# A nanobody against a putative bacterial transposase

The target is a putative transposase from bacteria, or possibly one domain of it. The site centres on an exposed strand and its neighbours in the sheet, with helices on either side.

Target sequence: MAKRTRHATYNTNYHLVWCPKFRRPVLAGDVGKRLAELLPEYVRALDGEVIDLVVQPDHVHLFASFPPDLAISQIVYRLKGASARQLRKEFPHLKSRLPSLWTRSYYVGTAGNVSAATIQRYIDAQKGR

Starting nanobody (VHH): EVQLLESGGGLVQAGDSLRLSCAASGRTSSIRRMGWFRQAPGKEREFVAAIFVAFPFAYYADSVKGRFTISRDNAKNTVYLQMNSLKPEDTAIYYCAALTRIFYGLSVDPADWDYWGQGTQVTVSS

Predicted starting complex, target first:
Amino acid sequence: MAKRTRHATYNTNYHLVWCPKFRRPVLAGDVGKRLAELLPEYVRALDGEVIDLVVQPDHVHLFASFPPDLAISQIVYRLKGASARQLRKEFPHLKSRLPSLWTRSYYVGTAGNVSAATIQRYIDAQKGR
Amino acid sequence: EVQLLESGGGLVQAGDSLRLSCAASGRTSSIRRMGWFRQAPGKEREFVAAIFVAFPFAYYADSVKGRFTISRDNAKNTVYLQMNSLKPEDTAIYYCAALTRIFYGLSVDPADWDYWGQGTQVTVSS
Repeated sequence: MAKRTRHATYNTNYHLVWCPKFRRPVLAGDVGKRLAELLPEYVRALDGEVIDLVVQPDHVHLFASFPPDLAISQIVYRLKGASARQLRKEFPHLKSRLPSLWTRSYYVGTAGNVSAATIQRYIDAQKGR
Repeated sequence: EVQLLESGGGLVQAGDSLRLSCAASGRTSSIRRMGWFRQAPGKEREFVAAIFVAFPFAYYADSVKGRFTISRDNAKNTVYLQMNSLKPEDTAIYYCAALTRIFYGLSVDPADWDYWGQGTQVTVSS
């Protein structure tokens, strides 16, 4: 029997980084703690696994593996959408003070092409956006 | 039950380089990050550097940025700390540590780390 390639046998590990709108430090305190609870649930709902998660006041690092069933752009879209809906519901100031929770963009890296300098440049570029 | 074994410490002159190694064994699949801390006499244990297991992404204490580089050999479950331009204030016992829990911040607090090595002495003379 031929080995099932890429559909069921292999997951891809991603380093995902994204920021709140304008890069405002809105993920401090209870918002950040809540995000850290929600993201693992959403990752599991997409058949992924959290490897590690770092929430900073003005950006998120998500290290996660996903099967190849869904493009990484669609995975990020769903994670950002679900978290924005839930956090803005639970923390009204995120709804009243921001036009959206997240910027449109994200950084994605895989093994062999992740650099701290590139990630910092991405984060710096999100200020005011 | 993770075991960590440091090596590579010693006595060097200011300006010299030194490379520390830390080999992990036991339930290494549970390790999410590996890192280095240090403790000088009469001081608290302080963060030096850490690296994520899934990616070669690292973070450093401000006092060592640009001089120290942490790296990992995925095949051997070993991390290294390359210490360049050593100063007398780098003198300390250097401890390898492993983080096995999901932790939502950049952990620099020793209390957040689950497993520790025995330490290796680094002495930098002027």

Numbering runs sequentially along each chain, without an antibody scheme. All structures and binding effects are evaluated in silico, and none is measured.

At the start, the binder's CDR1 supplies a hydrogen bond from R32 to the backbone of target I51 and a salt bridge from R33 to target D52. In CDR2, F52, A54, F55 and F57 pack against the sheet and its surroundings. In CDR3, Y104 pairs its backbone with target V55, and L106 rests on target V54.

Every substitution is in the binder and is made on the incumbent, the best design so far. The incumbent changes only when a variant scores above it.

## The loops around the central strand

Trial 1 combines R32→I, F55→I and L106→G, and scores below the start. The model cannot place this variant reliably. It gives up the arginine that bonds to target I51, a ring lying across target N13 to H15, F63, T110, A111 and V114, and the leucine on target V54. Any of these losses could matter.

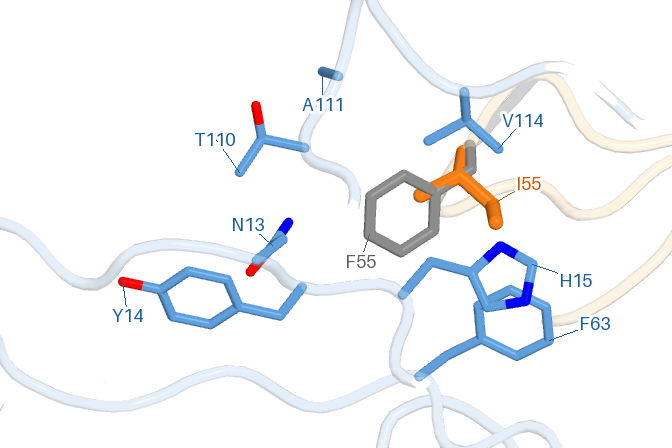
F55→I, laid onto the earlier pose near target H15, F63 and V114, with the old side chain gray, the new one orange and target residues blue. Throughout, dashed lines are the polar contacts of just the one model drawn; a bond that most other predictions lack is treated as absent in the text.

Trial 2 makes L106→Q alone, and the modelled interaction gets weaker, again without a dependable pose. Leucine covers target V54, and a polar amide is probably a poor partner for that hydrocarbon side chain.

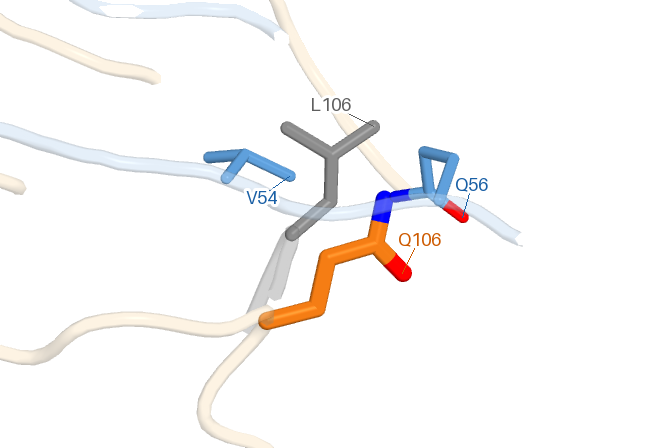
L106→Q with target V54 and Q56.

In trial 3, F103→I and G105→T together are expected to enhance affinity, and both are carried forward. Before and after, position 103 only grazes target D52 and L53, and position 105 only grazes the strand around target V54. These contacts do not explain the gain, though two β-branched residues might favor an extended loop.

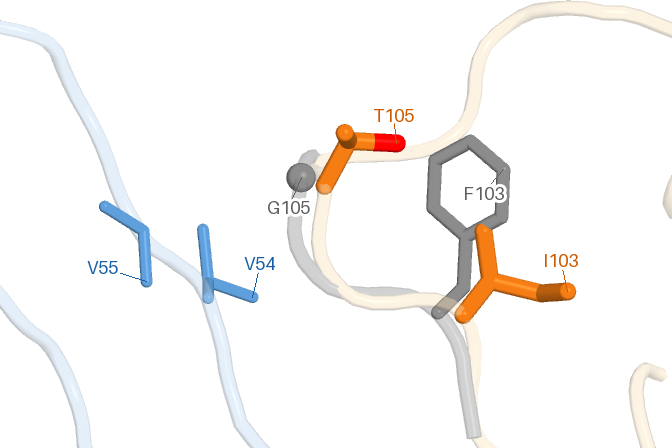
G105→T and F103→I with target V54 and V55.

Trial 4 pairs F52→W with T105→N and scores below the incumbent. Tryptophan keeps the packing on target D52, V54 and F63 and adds a hydrogen bond to that aspartate. Asparagine stays as peripheral as threonine. The contacts show no cause for the drop, but an extra hydrogen bond evidently does not guarantee a better prediction.

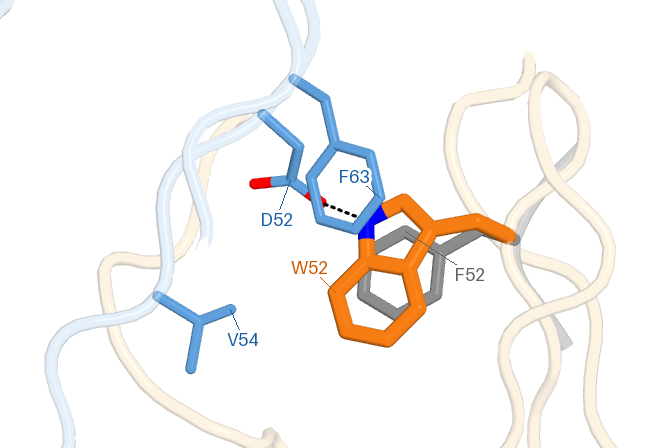
F52→W with target D52, V54 and F63.

## The flanks of the site

With F57→L and Y104→L, trial 5 makes the modelled interaction much weaker. In the incumbent, F57 packs on target H15, H61 and I119, while Y104 lies against target A36 and L53. With both rings replaced, no convincing complex emerges, and their effects cannot be separated.

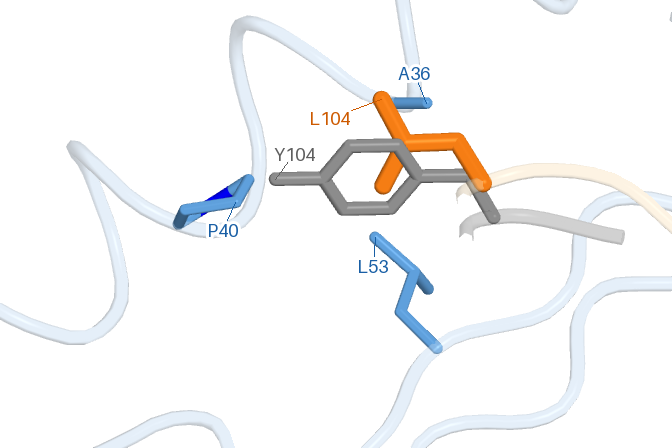
Y104→L with target A36, P40 and L53.

Trial 6 brings F55→I, P56→Q and I102→V, and scores far below the incumbent. The original residues cover the broad patch around target H15 and F63, target V114 and target V50, respectively. The variant's placement is uncertain. Losing both a ring and a rigid proline may unsettle CDR2, although no single substitution is isolated.

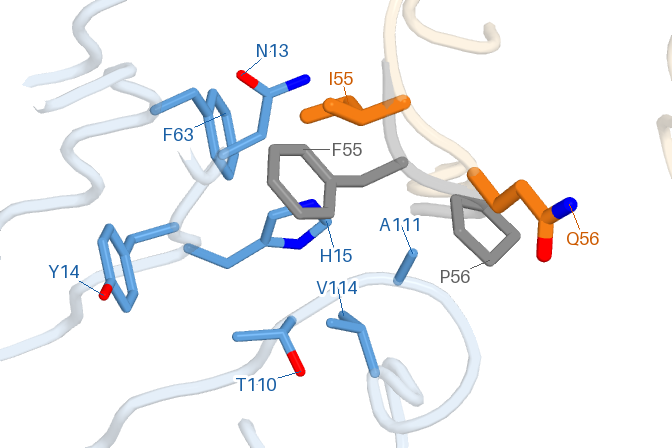
F55→I and P56→Q with target H15, F63, V114 and their neighbours.

Y104→G, in trial 7, is expected to enhance affinity greatly and joins the incumbent. The tyrosine's packing on target A36 and L53 disappears, but the backbone hydrogen bond to target V55 remains and another forms with target L53. An exposed strand edge offers backbone partners, and removing the side chain plausibly lets CDR3 settle against them more closely.

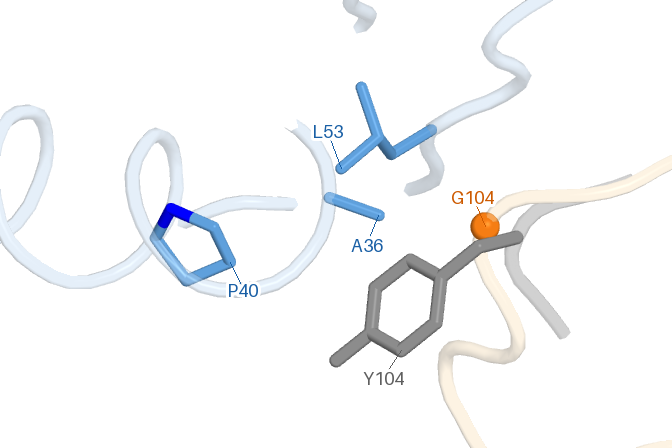
Y104→G with target A36, P40 and L53.

Trial 8, L106→W, scores about level with the incumbent, so leucine stays. Tryptophan still covers target V54 and touches target H61 instead of Q56. Elsewhere, binder A54 gains packing on target I51 while binder F52 loses it on target V54. Given the glutamine result, hydrophobic character seems to matter more here than exact size.

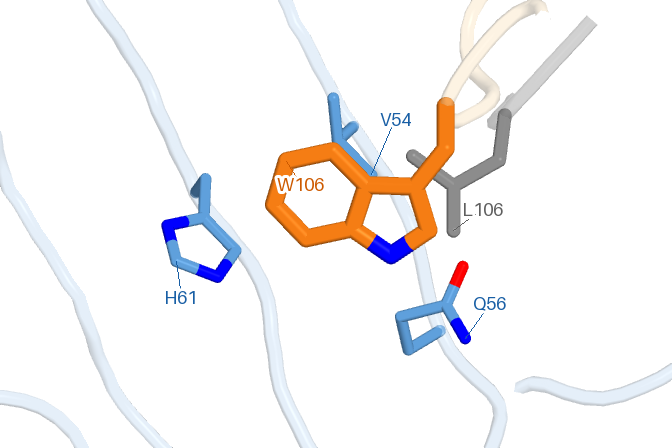
L106→W with target V54, Q56 and H61.

For R32→L in trial 9, predicted affinity is essentially unchanged, and arginine is kept. Leucine cannot make the side-chain hydrogen bond to the backbone of target I51, and only brushes that residue and target D52. The bond appears to contribute little in this design.

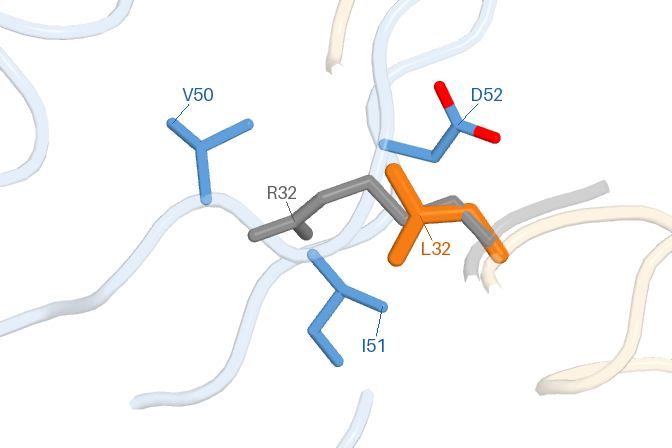
R32→L with target V50, I51 and D52.

## The CDR2 tip and the face of the sheet

Trial 10 introduces A54→N, and the modelled interaction gets stronger, making this the incumbent. Alanine scarcely reaches target I51, whereas asparagine packs on target D52 and F63.

The pose also shifts. Binder F55 leaves target H15 and gains target D52 and L53. That aspartate picks up packing from binder R32, but loses its packing with binder F52 and its salt bridge with binder R33. The benefit may come from this reseating as much as from asparagine's own contacts.

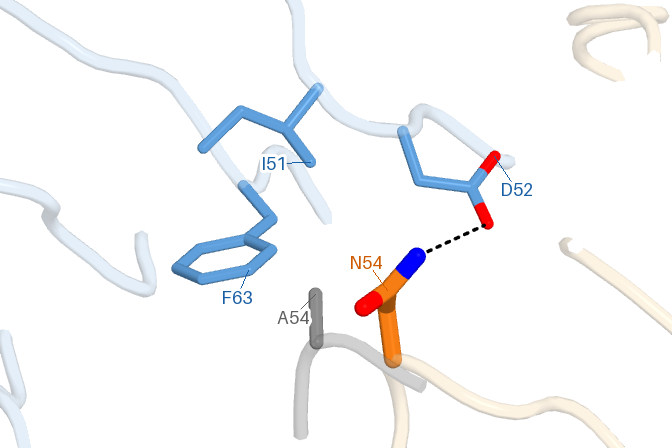
A54→N with target I51, D52 and F63.

Trial 11 combines F55→I, F57→T and I102→V. It scores above the incumbent, and all three are retained. Isoleucine keeps the ring's contacts with target D52, L53, V54 and H61, while giving up L62 and F63. Threonine only skims target Q56, where phenylalanine packs on target V54, Q56 and H61. Valine still rests on target V50.

Binder P56 now reaches target H61, and binder F52 regains target D52 as binder N54 leaves it. Smaller side chains may let CDR2 fit the shifted pose better, but the credit belongs to the set. F55→I also appears in trials 1 and 6, with different companions and a different starting pose, so those results are no verdict on it alone.

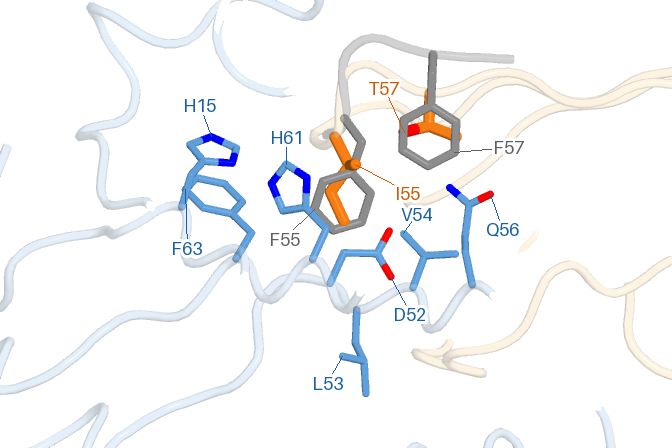
F55→I and F57→T with target D52, L53, V54, Q56, H61 and F63.

Trial 12, I55→K, is expected to reduce affinity sharply, and the model finds no reliable binding mode. Target D52 might look like a salt-bridge partner, but isoleucine also lies against target L53, V54 and H61. Putting a charge into that packed spot is probably costly.

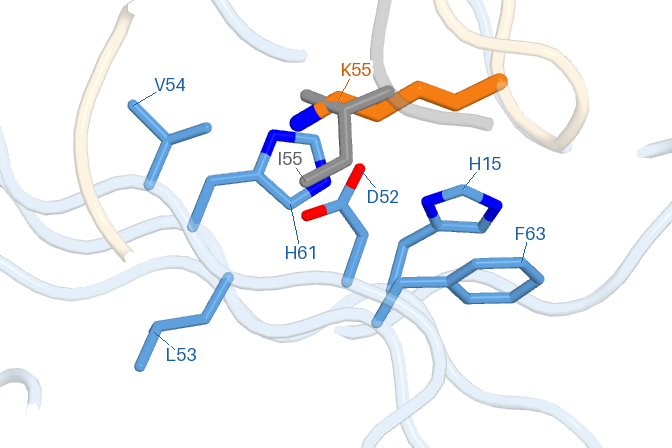
I55→K with target D52, L53, V54, H61 and their neighbours.

## Both sides of the target strand

F52→Y with V102→F, in trial 13, scores far below the incumbent. Tyrosine keeps the contacts with target D52 and V54. The new phenylalanine reaches beyond target V50 to P40, D52 and L53, while binder R32 loses its packing on target D52. The ring may crowd the strand edge, though the added hydroxyl could also be responsible.

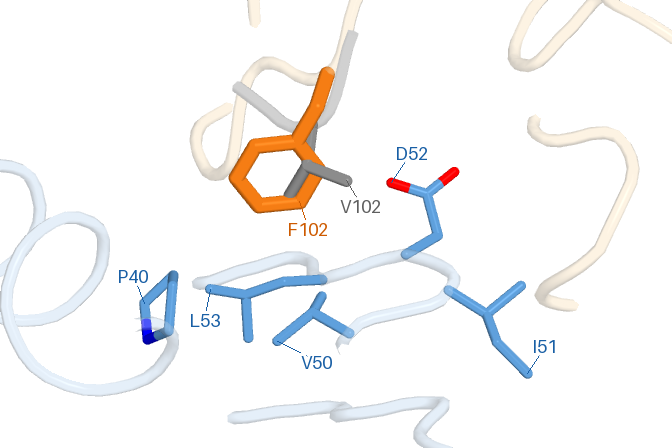
V102→F with target P40, V50, I51, D52 and L53.

In trial 14, G104→F makes the modelled interaction much weaker. The ring packs on target P40, V50, D52 and L53, but the backbone hydrogen bond to target V55 is gone. Binder V102 comes off target V50, and binder L106 comes off target V54.

Binder R32 trades packing for a salt bridge with target D52, and binder T57 reaches target V54, yet these gains do not compensate. As with tyrosine earlier, bulk at binder position 104 seems to hinder close backbone pairing.

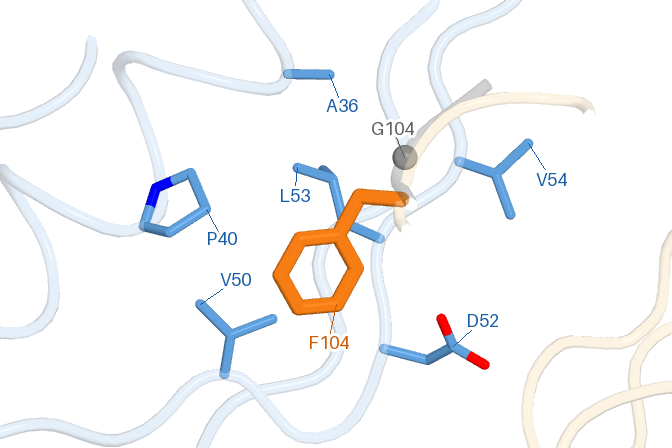
G104→F with target A36, P40, V50, D52, L53 and V54.

Trial 15 makes F52→Q, I55→V and G104→S, which together are expected to reduce affinity greatly. No trustworthy pose results. The set alters two residues packed on target D52 and V54, plus the glycine paired with target V55, so the cause remains open.

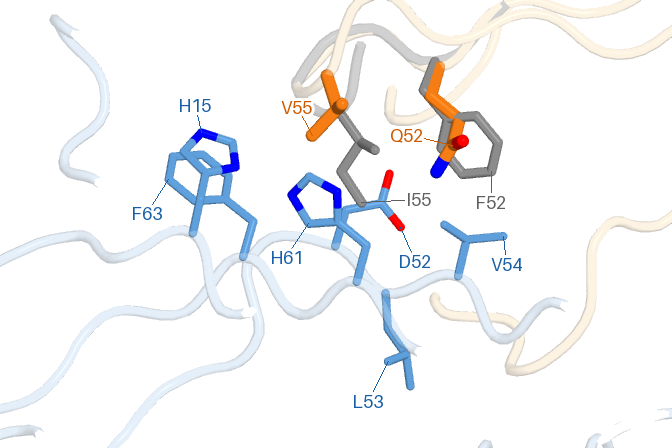
I55→V and F52→Q, laid onto the earlier pose near target D52, V54 and H61.

Trial 16 isolates I55→V, and it scores far below the incumbent. Valine keeps target V54 and H61 but no longer packs on target D52 and L53. It is only one carbon smaller, which suggests that this spot needs reach as well as hydrophobicity.

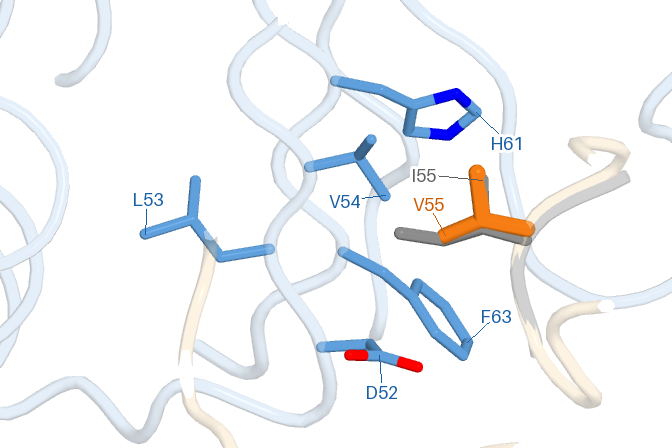
I55→V with target D52, L53, V54, H61 and F63.

With P56→E in trial 17, the modelled interaction becomes far weaker. Proline nestles among target H61, V114, A116 and I119, whereas glutamate keeps only target A116. A carboxylate probably suits this largely nonpolar patch badly, and the loop also loses proline's rigidity.

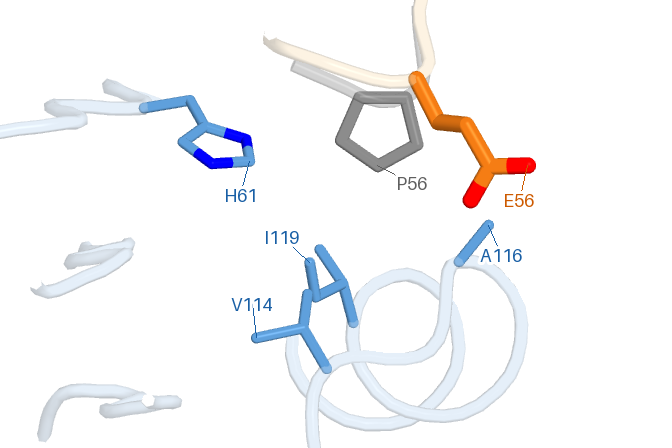
P56→E with target H61, V114, A116 and I119.

Trial 18 joins I55→S to L106→W and scores far below the incumbent, with no well-defined pose. Isoleucine packs on target D52 to V54 and H61, and leucine on target V54 and Q56. Tryptophan alone is neutral in an earlier design, so the small, polar serine is the likelier cause, though it is not tested separately.

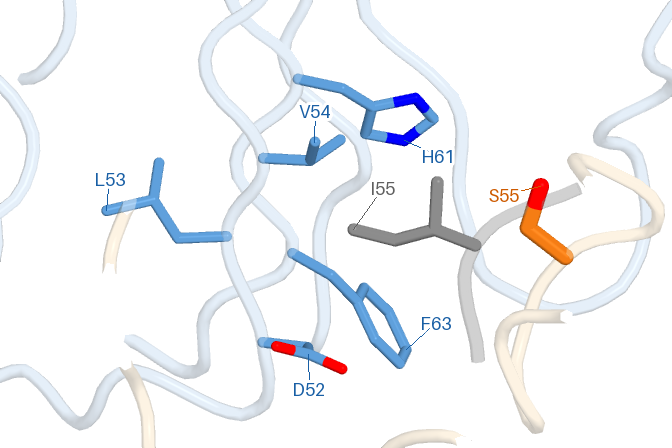
I55→S, laid onto the earlier pose near target D52, L53, V54 and H61.

## The whole interface

The best design comes from trial 11 and carries A54→N, F55→I, F57→T, I102→V, F103→I, Y104→G and G105→T. It scores far above the start, and its interface is predicted with confidence.

Final nanobody: EVQLLESGGGLVQAGDSLRLSCAASGRTSSIRRMGWFRQAPGKEREFVAAIFVNIPTAYYADSVKGRFTISRDNAKNTVYLQMNSLKPEDTAIYYCAALTRVIGTLSVDPADWDYWGQGTQVTVSS

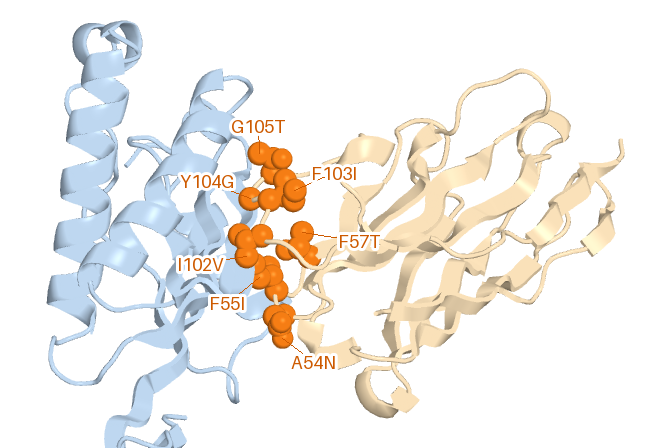
The final complex, with the target pale blue, the binder pale orange and side chains that differ from the start as orange spheres.

The predictions favor a binder that pairs its backbone with the target strand and covers the adjoining sheet with well-fitted hydrophobic side chains. Glycine is preferred at binder position 104, bonded to target V55. Binder position 55 favors isoleucine across target D52 to V54 and H61, and position 56 favors proline against target H61, V114, A116 and I119. Binder position 106 suits a sizeable hydrophobe over target V54.

Asparagine is favored over alanine at binder position 54, beside target F63. Binder F52 on target D52 and V54, V102 on target V50 and T105 on target K33 add packing, though none is tested alone. Binder R32's hydrogen bond appears dispensable.

The predictions argue against an aromatic ring at binder position 104, charge at 55 or 56, a shorter side chain at 55 and glutamine at 106. Extra contacts are not expected to help if they cost the backbone pairing with the target strand.